User: How does this starting nanobody sit on its target, a DUF2917 domain-containing protein from unclassified Chloroflexota?

Target: MNLITRTPRIELLLRRNQLLNLENAQPRMAIECKDGVLWVTVSGDNRDHMIFAGQRFNPVKGNKVIVQALKDSNLDIEEN

Nanobody: QVQLQESGGGLVQAGGSLRLSCAASGRTSSTVAMGWFRQAPGKEREFVAAIVRYAGITKYVDSVKGRFTISRDNSKNTVYLEMNSLKPEDTAVYYCGAFRYFRDNSVRPSDVDYWGQGTQVTVSS

Modelled complex:
Amino acid sequence: MNLITRTPRIELLLRRNQLLNLENAQPRMAIECKDGVLWVTVSGDNRDHMIFAGQRFNPVKGNKVIVQALKDSNLDIEEN
Amino acid sequence: QVQLQESGGGLVQAGGSLRLSCAASGRTSSTVAMGWFRQAPGKEREFVAAIVRYAGITKYVDSVKGRFTISRDNSKNTVYLEMNSLKPEDTAVYYCGAFRYFRDNSVRPSDVDYWGQGTQVTVSS
């Protein structure tokens, strides 16, 4: 039996090209792509982040994060 | 744990408007979404609307789309339900609920981790 308490999380389904605007992102926030492909941009970071199925992304603190599904995608958002 | 306090219910004529508030206190960092459910006499508690903590992601039951708006004040751990064009069918006790785990494709009372005590909304014809 696993006694580890599950962390709070949000499970979302995004359609291809759907945008998700995450404001007030927390430093311990994690975005996990469960299926599909996510394009993630973070305010103050010039890099684009491609997150494929099975991959996790932790945005740098405090800013606006935009997630775009490049195809139909499932994702989790967790705080630690 | 988390305590939820609803306010803003009352008696209103059909076509009128009300604004419900739900203030959350306690260990609110563990909740990722908040929402509203309602229970009319003789009926089971049903989902009305929910809002996700980090983004303006909202979900509504079809019967209230276009009439009700859920919103959140990030600084106050408070969620609002603006109810416009009220109908007698909207008469119910409205309960605030908070979620540790939220799925946007299915929202049921059994998914709620913390409940408020409810506020009565009565819409007269």

Advisor: The structures and effects described here all come from computer prediction, not measurement. Numbering is sequential along each chain, with no antibody scheme.

The nanobody's CDR3 runs alongside a target strand, with Arg100, Phe102 and Asp104 making backbone hydrogen bonds to the target's Arg9 and Glu11. Val32 in CDR1 rests against target Pro8, Arg9 and Ile10. In CDR2, Val52 meets target Ile10, Ile57 meets Leu12 and Leu20, and Arg53 and Tyr54 reach Glu79.

User: What does Y54N+G56D do?

Advisor: It is predicted to stabilize the complex, so this candidate becomes the parent for further mutations. Asn54 gives up tyrosine's packing against target Ile10, Gln26 and Met29, but keeps a hydrogen bond to Glu79 and adds a backbone bond to Glu23. Where Gly56 had no lasting contact, Asp56 hydrogen-bonds to target Asn21 through both backbone and side chain. CDR2 seems to gain a polar anchor, though neither mutation can be credited alone.

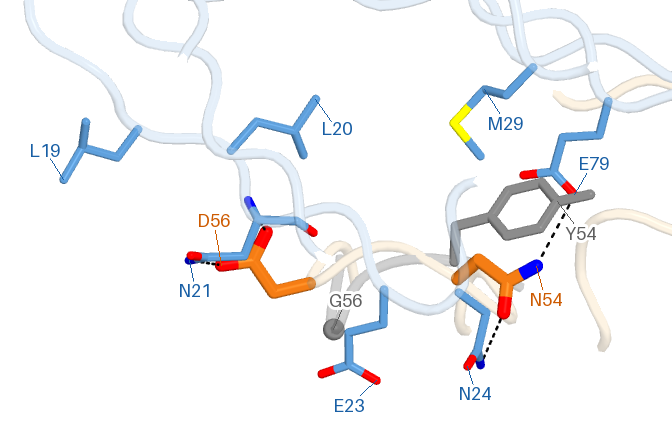
Y54N+G56D near target Asn21, Glu23 and Glu79, with old side chains gray, new ones orange and target residues blue. In every panel, a dashed line is a polar contact in that particular model; a bond that most other predictions lack is treated as absent in the text.

User: And D56S+D104E?

Advisor: Predicted stability is essentially unchanged, and the parent stays. Ser56 retains the bonds to target Asn21's backbone while losing those to its side chain. Glu104 keeps the backbone bond to target Glu11 and the contact with Leu12. Preserved backbone pairing may explain the tolerance.

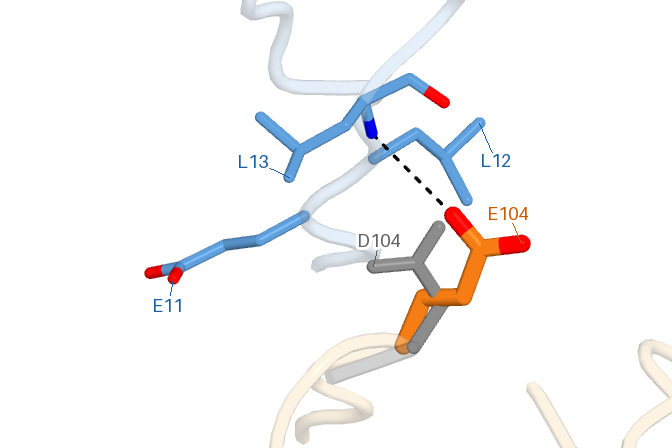
D104E beside target Glu11, Leu12 and Leu13.

User: What about V52W+Y101D?

Advisor: This pair is predicted to destabilize the complex greatly, leaving no reliable pose. Tryptophan may be too bulky where Val52 meets target Ile10. Asp101 would replace a ring lying against target Arg9 and Glu11 with a negative charge near that glutamate. Either could be responsible.

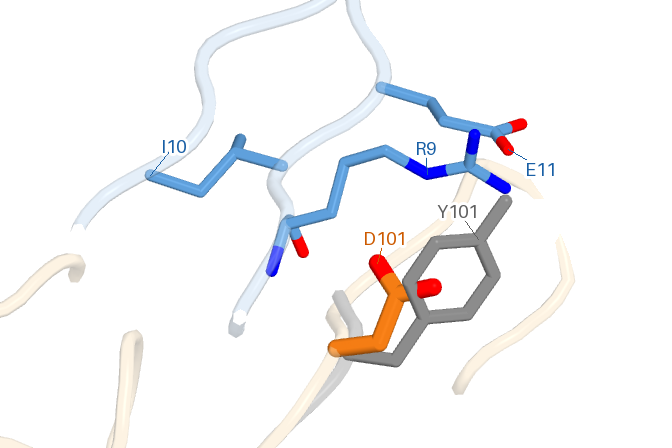
Y101D overlaid on the parent's pose, near target Arg9, Ile10 and Glu11.

User: How does I57V+Y101H fare?

Advisor: The prediction is a more stable complex, and this becomes the parent. Val57 keeps target Leu12 but lets go of Leu20. His101 still lies against target Arg9 and Glu11 and now hydrogen-bonds to both, while the nanobody's Asn105 gains contact with Leu13. A compact polar ring plausibly suits this charged pair, but its share is not isolated.

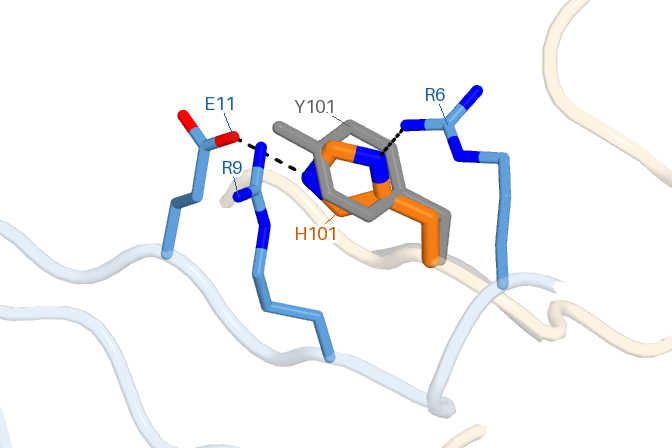
Y101H beside target Arg6, Arg9 and Glu11.

User: What happens with R100K+R103Y?

Advisor: Strong destabilization is predicted, with no dependable placement of the nanobody. In the parent, Arg100 hydrogen-bonds to target Arg6's backbone and Arg103 lies against Glu11. Lysine may not reproduce the former bond, and tyrosine removes a positive charge beside the glutamate.

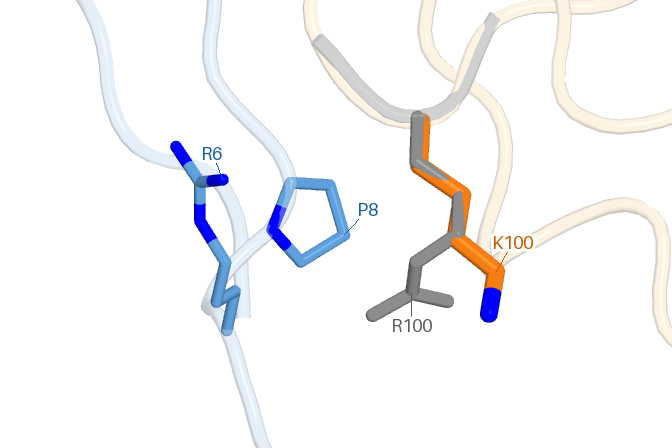
R100K overlaid on the parent's pose, near target Arg6 and Pro8.

User: And V32A+F102V?

Advisor: Together they are predicted to destabilize the complex severely, and the pose becomes uncertain. Alanine offers less surface where Val32 covers target Pro8, Arg9 and Ile10. Phe102 bonds to target Arg9 and Glu11 through its backbone, so any role for its ring, perhaps supporting the loop, is conjecture.

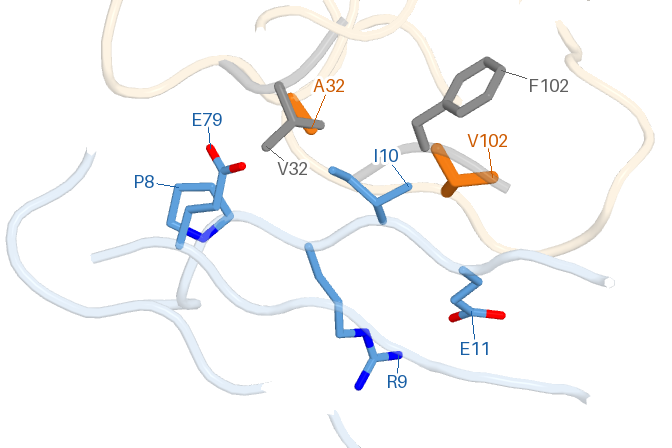
V32A+F102V overlaid on the parent's pose, near target Pro8 to Glu11 and Glu79.

User: What does R53H do by itself?

Advisor: It is predicted to destabilize the complex sharply. Arg53 only grazes target Gln26 and Glu79 in the parent, and His53 makes no persistent contact. Losing a positive charge near Glu79 may matter, but these contacts do not explain so large an effect.

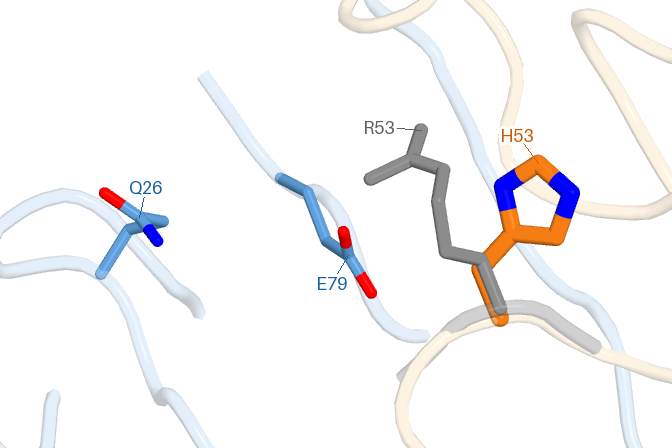
R53H near target Gln26 and Glu79.

User: And D56T?

Advisor: A large loss of stability is predicted, without a trustworthy pose. Asp56 is closely bonded to target Asn21, and serine was tolerated in its place. Threonine branches next to the backbone, which may obstruct the shape this loop needs.

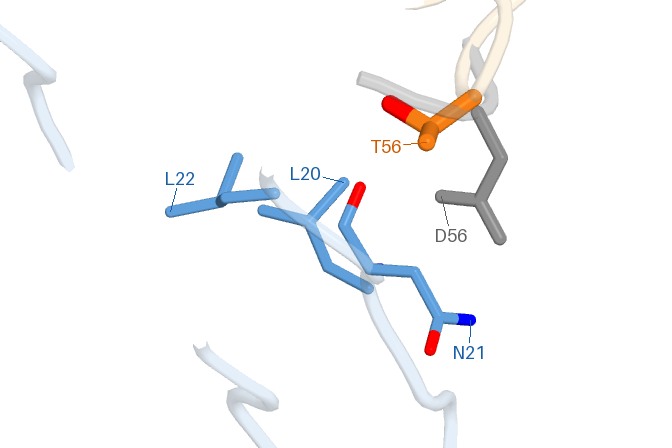
D56T overlaid on the parent's pose, near target Leu20, Asn21 and Leu22.

User: What about N54D+R100Y?

Advisor: The complex is predicted to be much less stable. Asp54 keeps the backbone bond to target Glu23 but brings negative charge to an acidic neighborhood. Tyr100 keeps the backbone bond to target Arg9 and loses the bond to Arg6. The pose shifts, separating the nanobody's Val32 from Arg9 and Val52 from Ile10.

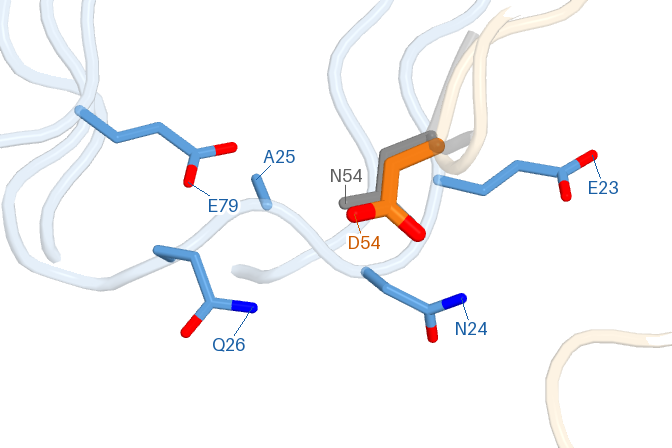
N54D near target Glu23, Gln26 and Glu79.

User: How about H101F+D104G?

Advisor: Stability is predicted to stay about level, so the parent remains. Phe101 trades histidine's hydrogen bonds for packing against target Arg6 and Arg9. Gly104 keeps the backbone bond to Glu11 but loses Leu12 and Leu13.

Elsewhere, the nanobody's Ala55 gains target Leu22 and Asn105 bonds to Leu13's backbone. Val32 loses Arg9, Val52 loses Ile10, and Arg103 leaves Glu11 and sits near the like-charged Arg9. Gains and losses apparently cancel.

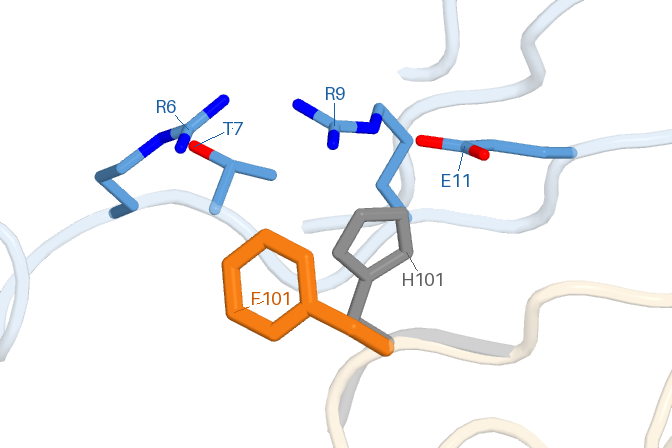
H101F beside target Arg6, Arg9 and Glu11.

User: What comes of V32D+D56V?

Advisor: They are predicted to destabilize the complex heavily, and no convincing pose emerges. Asp32 would put a charge against target Pro8 and Ile10. Val56 cannot make side-chain hydrogen bonds to target Asn21 and shares threonine's branching. Both are plausible causes.

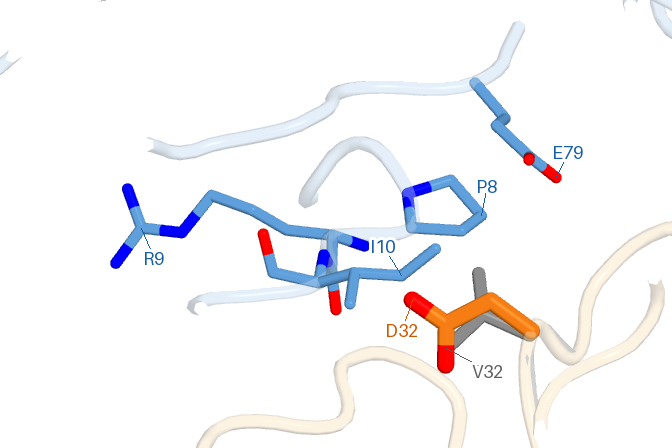
V32D overlaid on the parent's pose, near target Pro8, Arg9, Ile10 and Glu79.

User: And H101Y+F102H?

Advisor: Predicted stability falls steeply, and the binding mode is unresolved. Tyr101 sat against target Arg9 and Glu11 in earlier designs, so suspicion falls more on His102. A polar ring there might unsettle the backbone pairing with those same residues, though this mutation is not tested alone.

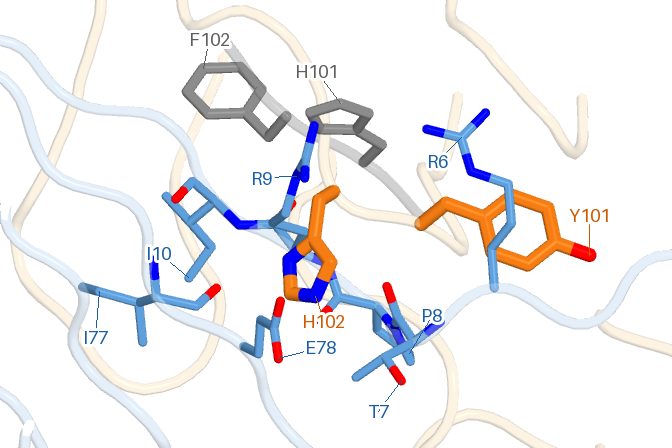
H101Y+F102H overlaid on the parent's pose, near target Arg6 to Ile10, Ile77 and Glu78.

User: What does H101Q+R103Y give?

Advisor: It gives a large predicted destabilization and no credible pose. Gln101 removes the ring lying against target Arg9 and Glu11, and Tyr103 removes the positive charge beside Glu11. Both candidates containing R103Y fare badly, which points to that arginine without proving its role.

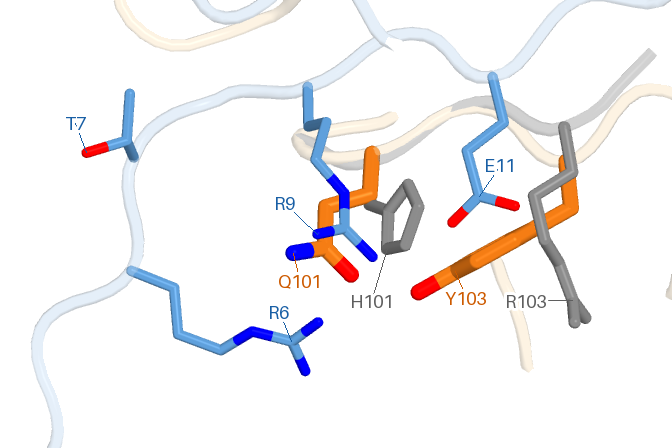
H101Q+R103Y overlaid on the parent's pose, near target Arg6, Arg9 and Glu11.

User: And R100I alone?

Advisor: R100I is predicted to stabilize the complex and is carried into the new parent. Ile100 keeps the backbone bond to target Arg9 and swaps the hydrogen bond to Arg6 for packing against it. A neutral hydrocarbon probably suits this arginine-rich patch better than another positive charge. The lost bond is evidently dispensable, so it is a weak explanation for the R100K+R103Y result.

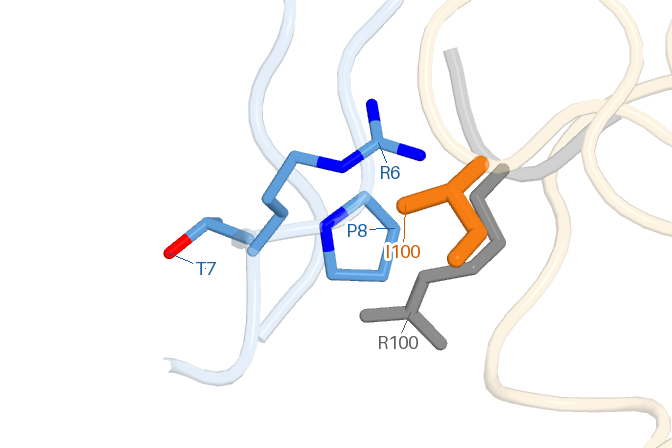
R100I beside target Arg6, Thr7 and Pro8.

User: What about I100Y+D104W?

Advisor: This candidate is predicted to destabilize the complex. Tyr100 makes the same kinds of contact as isoleucine with target Arg6 and Arg9. Trp104 keeps Glu11 and Leu12 but loses the hydrogen bond to Leu13's backbone. Gly104 lost that bond too without an overall penalty, so the bulk of either ring may matter more.

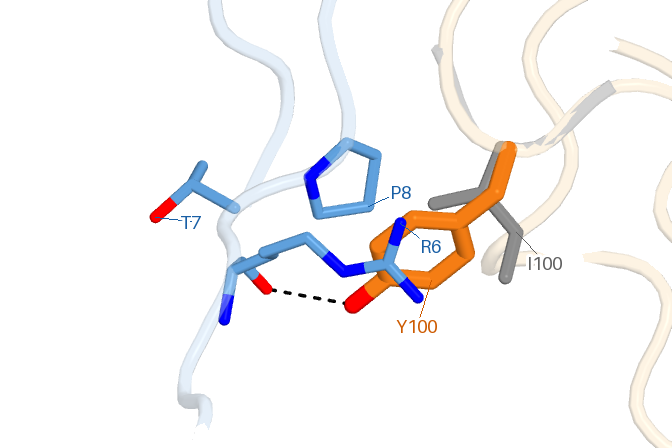
I100Y beside target Arg6, Thr7 and Pro8.

User: And S30I+A55T?

Advisor: The predicted complex is greatly destabilized. Ile30, like serine, merely brushes target Pro8. Ala55 lightly touches target Leu20 through Glu23, whereas Thr55 rests against Leu22. Branching might strain CDR2, but the contacts give no clear reason.

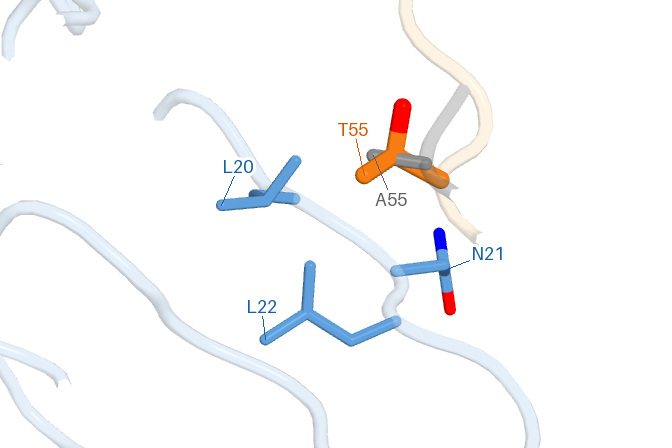
A55T beside target Leu20, Asn21 and Leu22.

User: Which design is best overall?

Advisor: The one carrying Y54N+G56D+I57V+R100I+Y101H, which is predicted to form a far more stable complex than the start.

Final nanobody: QVQLQESGGGLVQAGGSLRLSCAASGRTSSTVAMGWFRQAPGKEREFVAAIVRNADVTKYVDSVKGRFTISRDNSKNTVYLEMNSLKPEDTAVYYCGAFIHFRDNSVRPSDVDYWGQGTQVTVSS

Its interface is confidently modelled and includes salt bridges from the nanobody's Arg103 to target Glu11, Asp113 to Arg6, and framework Arg72 to Glu23.

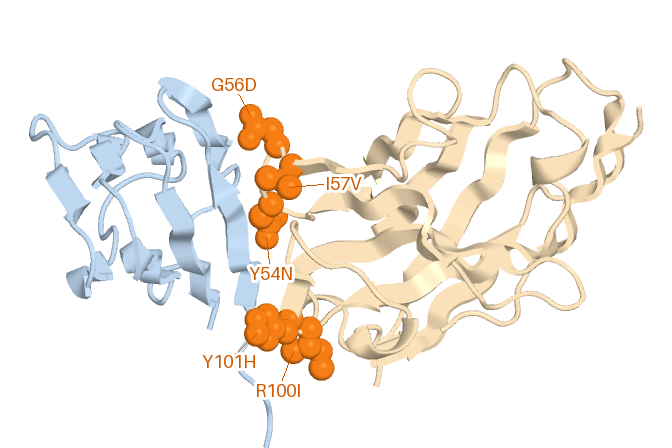
The final complex, with the target pale blue, the nanobody pale orange and the mutated side chains as orange spheres.

User: So what does this target want from a binder?

Advisor: The predictions favor backbone pairing at two places: CDR3 positions 100, 102 and 104 with target Arg9 and Glu11, and CDR2 positions 54 and 56 with Glu23 and Asn21.

In CDR3, they favor isoleucine at 100, a ring such as histidine at 101, and keeping Phe102 and Arg103. Position 104 accepts aspartate, glutamate or glycine in the combinations tried. Elsewhere they favor valines at 32, 52 and 57 against the target's Pro8, Ile10 and Leu12, along with Arg53, a neutral Asn54, Ala55, and aspartate or serine at 56.

The clearest mutations to avoid are R53H and D56T, each predicted to be strongly destabilizing alone. Bulky rings at 52, 100 or 104, acids at 32, 54 or 101, and replacing Phe102 or Arg103 also look unfavorable, although that evidence comes from paired mutations.